The target is an SCP2 domain-containing protein from Actinomycetota.

Target sequence: MRFLSADFLSSWAHVDRPKIEDAAGIICIKIDGGPDGKLVVSIVMIDGRVVSAELGSVRGRNLELKMTYELAASLYRGEVDPAVEYMKGEIKVDGEMALWLKLLPVWRERFVSQHFMLVPGELIF

Starting nanobody, numbered sequentially along the chain, as is the target: QVQLVESGGGLVQAGGSLRLSCAASGITLDDNLFGWYRQAPGKERELVAGIIIAVGIFYYADSVKGRFTISRDNAKNTVYLQMNSLKPEDTAVYYCAATPLSPSLKQYWGQGTQVTVSS

In silico complex, binder last:
Amino acid sequence: MRFLSADFLSSWAHVDRPKIEDAAGIICIKIDGGPDGKLVVSIVMIDGRVVSAELGSVRGRNLELKMTYELAASLYRGEVDPAVEYMKGEIKVDGEMALWLKLLPVWRERFVSQHFMLVPGELIF
Amino acid sequence: QVQLVESGGGLVQAGGSLRLSCAASGITLDDNLFGWYRQAPGKERELVAGIIIAVGIFYYADSVKGRFTISRDNAKNTVYLQMNSLKPEDTAVYYCAATPLSPSLKQYWGQGTQVTVSS
């Protein structure tokens, strides 16, 4: 399946994730420079777990992230440190910074420990 | 008005030490992330150390791990870079940068301080 396709996002929502207390909200991720041009991915999160992930904007987002498709792919594959990319401004963050600051340390720890939550199967980037 | 002023650069022999200071005004340390960047002649600017005080995240580039330490003094509103066991390849202009932990704000940059490591 293609990375960030509807099928990918459906599978990605089913990945088992550790609980992150009070990490809840709607996250919109704006991605450009991919095979389909600009994409928006909307994630509904409860306690750090992705309840749904769909293509397109949704109403009432709490957090917005912007990045390139290449960066999104590198982050997913665990090739780059998300904290570094945020410090460099390659991940642009807007909205509820308290939610971002709950998520970033956990994402960074998964990168450092090389504990990645990958969708099973072959992906096309 | 936000200002970042670097100091502590200079000429040092290989194996020596320097301490860089980044004095901040117009912002507080806990509301920002801070990065030390360096740029050698003919090279791109690179992040060598970073800190997000509010969540206790630290970063060091592989080329400086174990030799460089980023720290802060909240009373002086200052971020430091302790540079030990300096090598000629550490020669560069060093910049402090701050990014607010609030929506959609630009990075702030100091003017830089020169570090030259002689063999």

All structures and outcomes here are computed predictions, and none has been checked by experiment.

The replacement Q107K in CDR3 is predicted to impair binding relative to the starting nanobody. The glutamine only grazes target M87, whereas the longer lysine donates a hydrogen bond to that residue's backbone. The added bond does not explain the setback, and the starting design remains the incumbent.

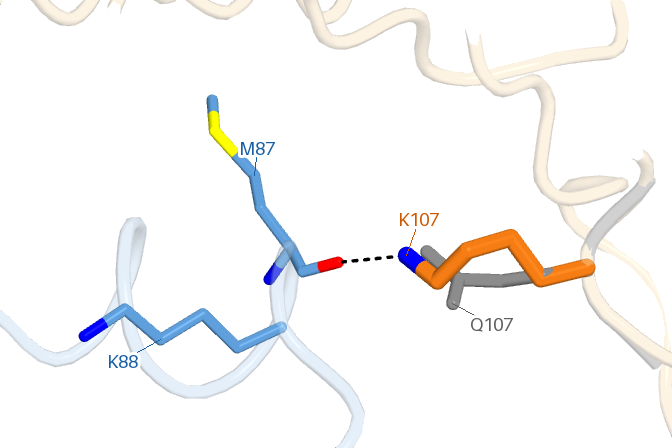
Q107K beside target M87 and K88, with the old side chain gray, the new one orange and target residues blue. Here and below, any dashes link polar atoms that lie close in one sampled model; the text goes by what most predictions agree on, which may be fewer bonds.

Combining S104P, L105N and Q107K in CDR3 is also inferior by the score. Binder position 104 makes no lasting contact as either serine or proline, N105 comes just within reach of target V93 and M97, and K107 again bonds to the backbone of target M87. These modest additions apparently offer too little.

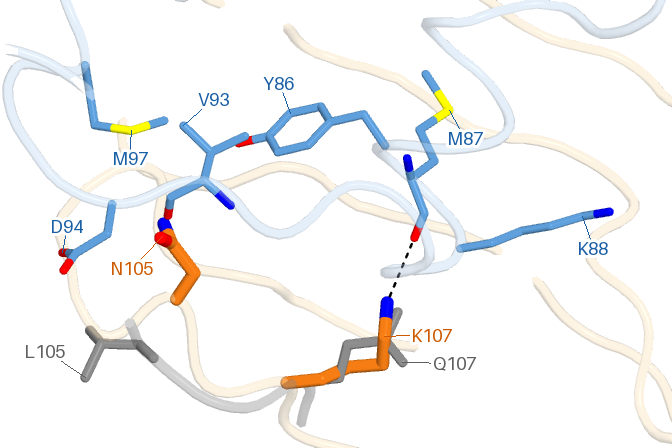
L105N and Q107K near target M87, K88, V93 and M97.

A variant with F58L in CDR2 and S104P and Q107R in CDR3 is computed to be strongly unfavorable. It cannot be placed reliably on the target, so its contacts are unknown. In the incumbent, binder F58 bonds to target R108 through its own backbone, which leucine could in principle also do, leaving the cause unclear.

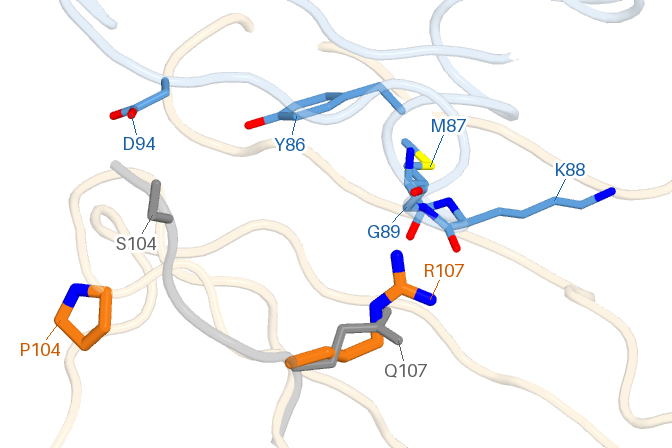
Q107R and S104P overlaid on the incumbent's pose, near target Y86, M87, K88 and G89.

Together, G50Y and I52L in CDR2 and S102G in CDR3 are predicted to impair binding severely, and no dependable binding mode emerges. In the incumbent, G50 lies at the edge of target M87 and I52 rests against target Y86 and M87. A tyrosine may crowd this spot, although the other replacements could share the blame.

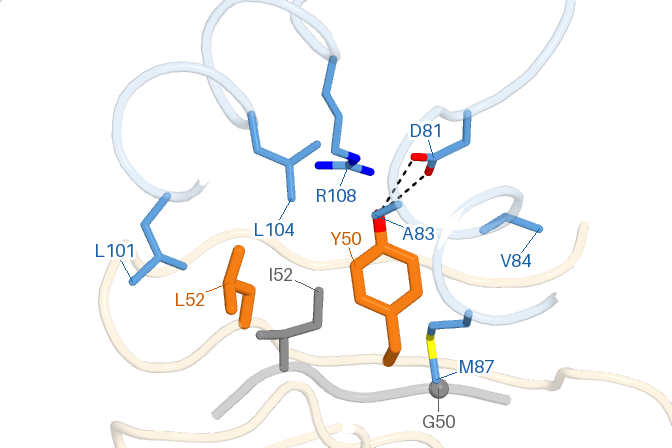
I52L and G50Y with target A83, V84, M87 and L104.

The variant carrying I57F and Y59L in CDR2 and L101D in CDR3 is far inferior by the score. Its placement is uncertain, and each replacement alters a hydrophobic contact: binder I57 with target L104 and P105, binder Y59 with target V84 and M87, and binder L101 with target Y86. Putting a charge on such a surface is one plausible cost.

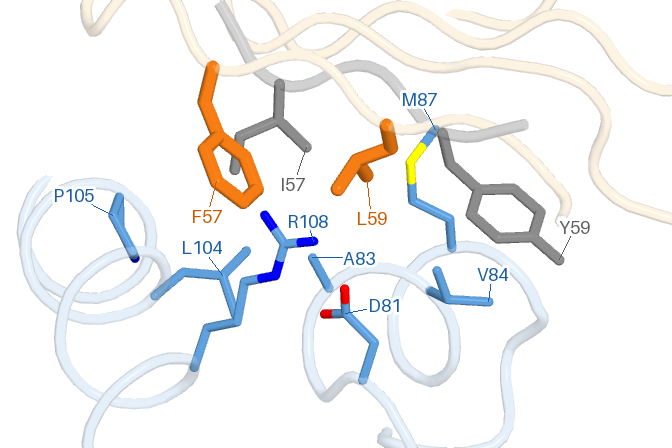
I57F and Y59L among target V84, M87, L104 and P105.

L33I in CDR1, with S104P and L105N in CDR3, is predicted to improve binding, and this variant becomes the incumbent. Isoleucine sits against target Y86 and M87 as leucine does, while binder positions 104 and 105 have no persistent contact before or after. A better fit of the branched side chain or a stiffer loop might be responsible, but the contacts do not single out either.

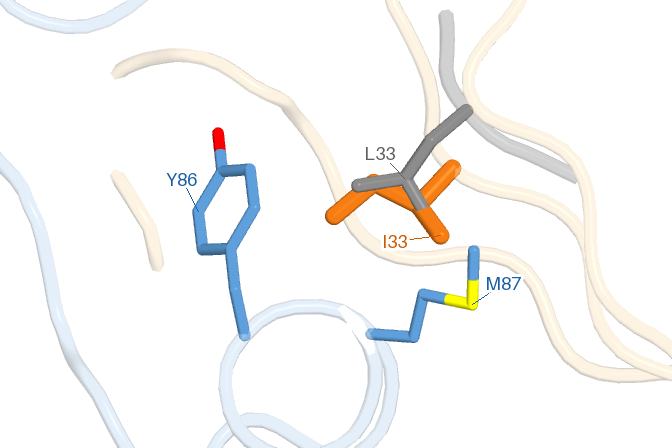
L33I against target Y86 and M87.

On this background, I57M in CDR2 is computed to be unfavorable. Methionine keeps the contacts with target L104 and P105 and extends to target R108, and binder Y37 gains a hydrogen bond to the backbone of target M87. However, binder L101 loses its packing against target Y86, which may outweigh those gains.

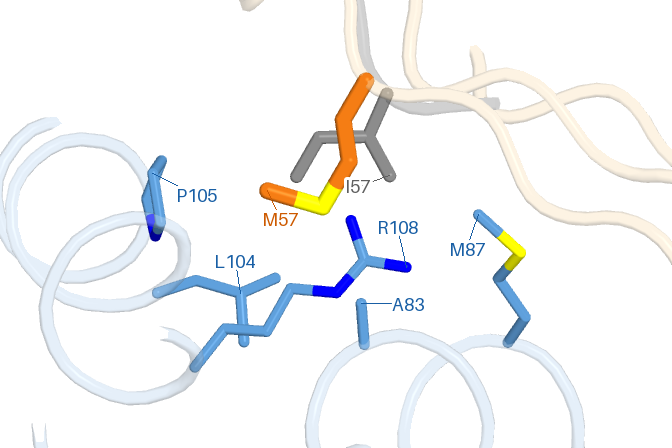
I57M near target L104, P105 and R108.

I57M accompanied by T99S and Q107K in CDR3 is superior by the score, and all three are carried forward. M57 adds target A83 and R108 to the isoleucine's contacts. S99 gives up a faint touch on target M87, while K107 hydrogen-bonds to the backbone at target M87 and K88. Elsewhere, the backbone of binder L101 bonds to target Y86, and binder S102 bonds to target D94 and the backbone of target V93.

Since I57M and Q107K are each unfavorable as single replacements, their value seems to depend on context. The smaller S99 may let CDR3 settle against the target, but no variant isolates it.

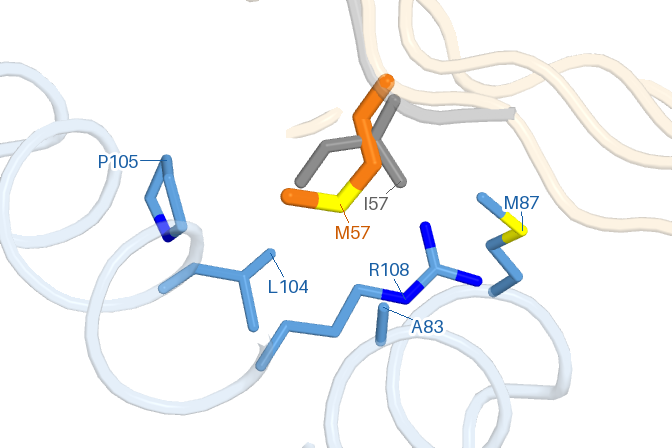
I57M with target A83, M87, L104, P105 and R108.

G50S and Y59M in CDR2, with P104A in CDR3, are predicted to impair binding greatly. Binder S50 and M57 now press on target M87, and M59 retains the tyrosine's partners, target V84 and M87. CDR3 loosens, however: A104 only skims target K92 and V93, where the proline packs, binder L101 stops packing against target Y86, and K107 loses its bond to target M87. Extra contact around that methionine seems a poor trade for a seated loop.

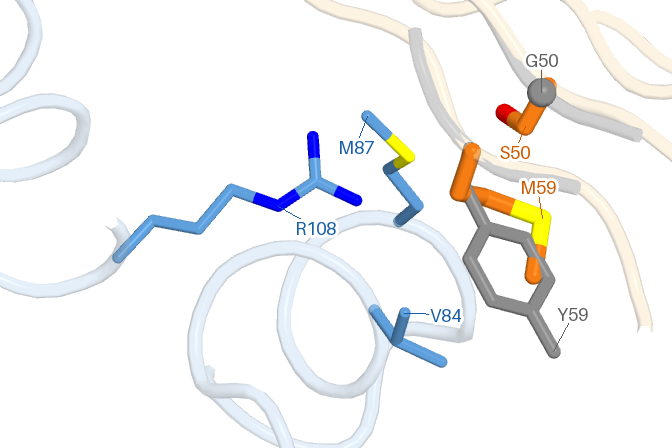
Y59M and G50S beside target V84, M87 and R108.

The CDR2 variant I51M, I52M and Y59H is about level by the score, so the incumbent stays. Binder position 51 remains marginal to target M87, M52 adds target L104 to its contacts, and the smaller H59 keeps target V84 but not M87. The hydrogen bonds from binder L101 and S102 disappear, so gains and losses may roughly cancel.

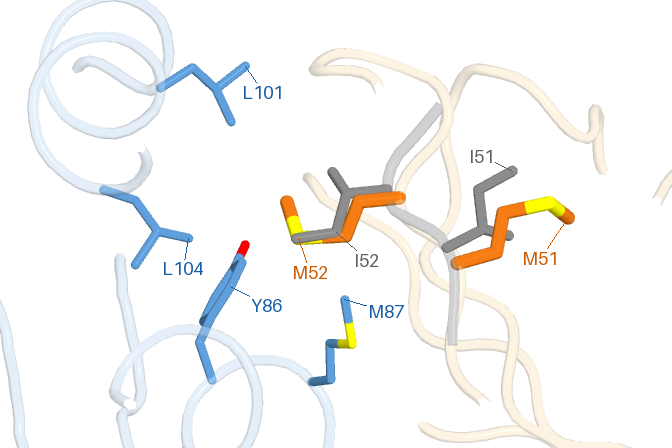
I52M and I51M near target Y86, M87, L101 and L104.

The single replacement L101M in the binder's CDR3 is computed to be unfavorable. Leucine both packs against target Y86 and bonds to it through the backbone, whereas methionine only brushes target Y86, V93 and M97. The more flexible side chain may hold the loop less firmly.

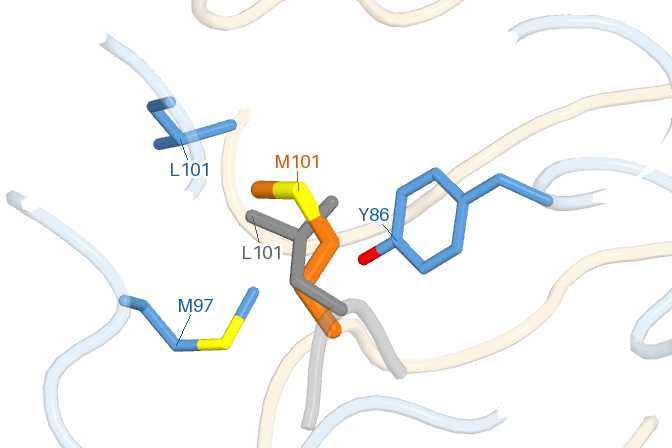
Binder L101M with target Y86, M97 and L101.

With G50L and I51F in CDR2 and S102Y in CDR3, the design is far inferior by the score. No trustworthy complex is obtained. The incumbent's small S102 bonds to target V93 and D94 and lies against target M97, while G50 and I51 border target M87. Enlarging all three residues may leave too little room.

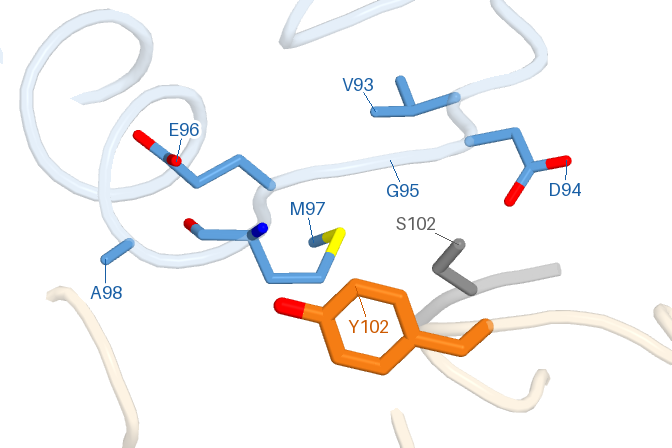
S102Y superimposed on the incumbent's pose, near target V93, D94 and M97.

Y59L in CDR2 plus L101D and S102E in CDR3 is predicted to impair binding sharply. L59 keeps target V84 and M87 and adds A83, but D101 trades target Y86 for a glancing contact with target M97, and E102 loses all the serine's contacts. Packing is also lost between binder I52 and target Y86, binder V55 and target L101, and binder P104 and target K92. The carboxylates probably suit neither the hydrophobic surface nor the nearby acidic target D94.

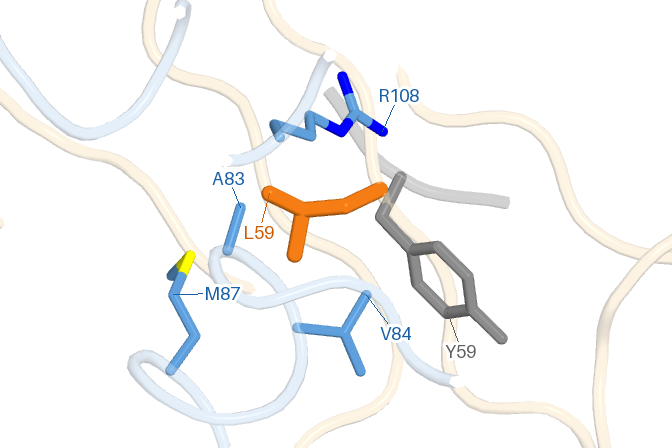
Y59L against target A83, V84 and M87.

P103Y in CDR3 is computed to be favorable and joins the incumbent. The proline lightly touches target V93 and D94, yet the tyrosine has no stable contact at all. Instead, binder P104 gains packing against target Y86, and N105 against target G89 and K92, while S102 loses its hydrogen bonds and binder L101 its packing against target Y86. The benefit appears indirect, perhaps because removing one of two adjacent prolines lets the loop lie differently.

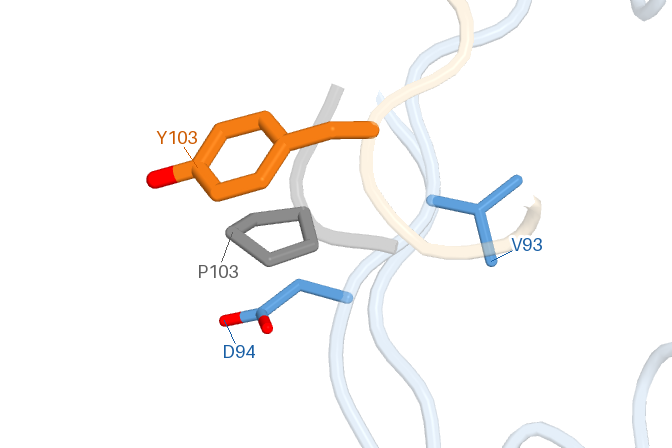
P103Y near target V93 and D94.

On the new incumbent, the binder replacement L101M is inferior by the score. This time the backbone bond to target Y86 survives and the methionine reaches target L101, but binder V55 loses contact with target P105. The new CDR3 contact may come at the expense of the fit of CDR2.

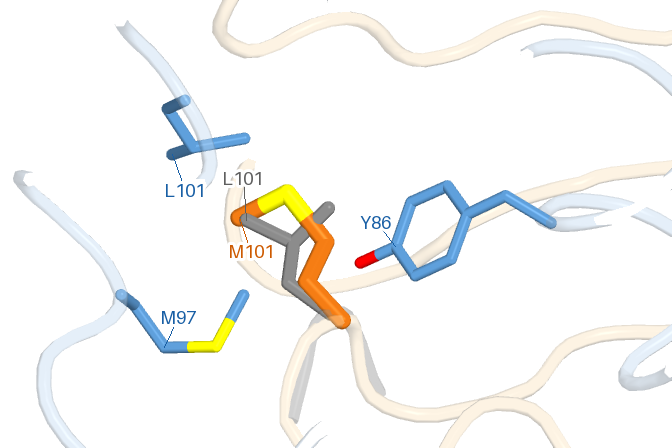
Binder L101M beside target Y86, M97 and L101.

A54L in CDR2, combined with L101M and S102T in CDR3, is predicted to impair binding. L54 just reaches target L101, where alanine makes no regular contact. M101 keeps the backbone bond to target Y86, and T102 rests on target M97 as serine does. Binder V55 again parts from target P105, suggesting that the cost of L101M persists.

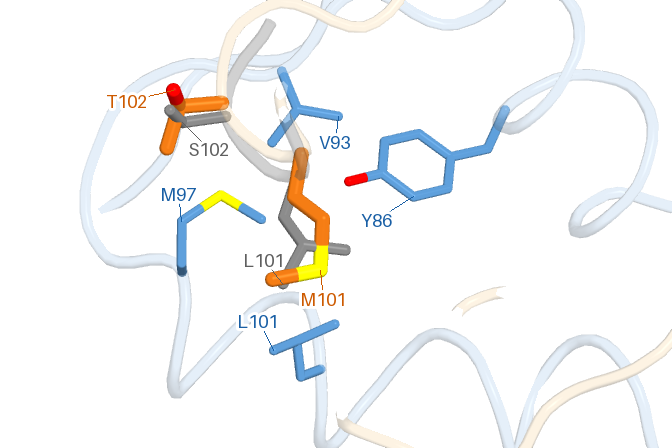
Binder L101M and S102T among target Y86, V93, M97 and L101.

The best design overall carries L33I, I57M, T99S, P103Y, S104P, L105N and Q107K. It is far superior to the starting nanobody by the score, and its interface is modelled with confidence.

Final sequence: QVQLVESGGGLVQAGGSLRLSCAASGITLDDNIFGWYRQAPGKERELVAGIIIAVGMFYYADSVKGRFTISRDNAKNTVYLQMNSLKPEDTAVYYCAASPLSYPNKKYWGQGTQVTVSS

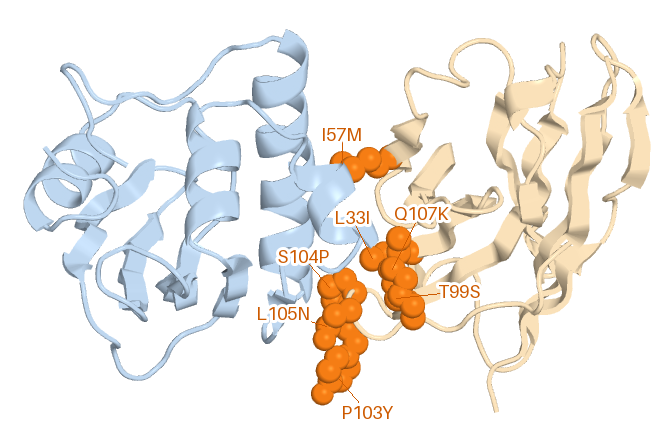
The whole final complex, with the target pale blue, the binder pale orange and side chains that differ from the start as orange spheres.

The predictions favor a binder that covers target Y86 and M87 with hydrophobic side chains, here I33 and I52, with binder Y59 spanning target V84 and M87. Beside them, the nonpolar V55 meets target L101 and P105, and M57 reaches target A83, L104, P105 and R108. The backbone of binder F58 bonds to target R108, and framework L47 lies against target K88.

In CDR3, the predictions favor leucine at binder position 101, with its backbone bonded to target Y86, and a small, neutral S102 next to target M97. Binder P104 and N105 lie along target Y86, G89 and K92, apparently helped by Y103, and the long K107 donates a hydrogen bond to the backbone of target M87. K107 and M57 are favored only in the combination that includes S99.

The changes to avoid are methionine at binder position 101 and, on the evidence of combined replacements only, anything larger than glycine at 50, acidic residues at 101 or 102, a bulky ring at 102, and leucine or methionine at 59. An added contact alone is a poor guide, because the predictions appear to reward how well CDR2 and CDR3 fit the target together.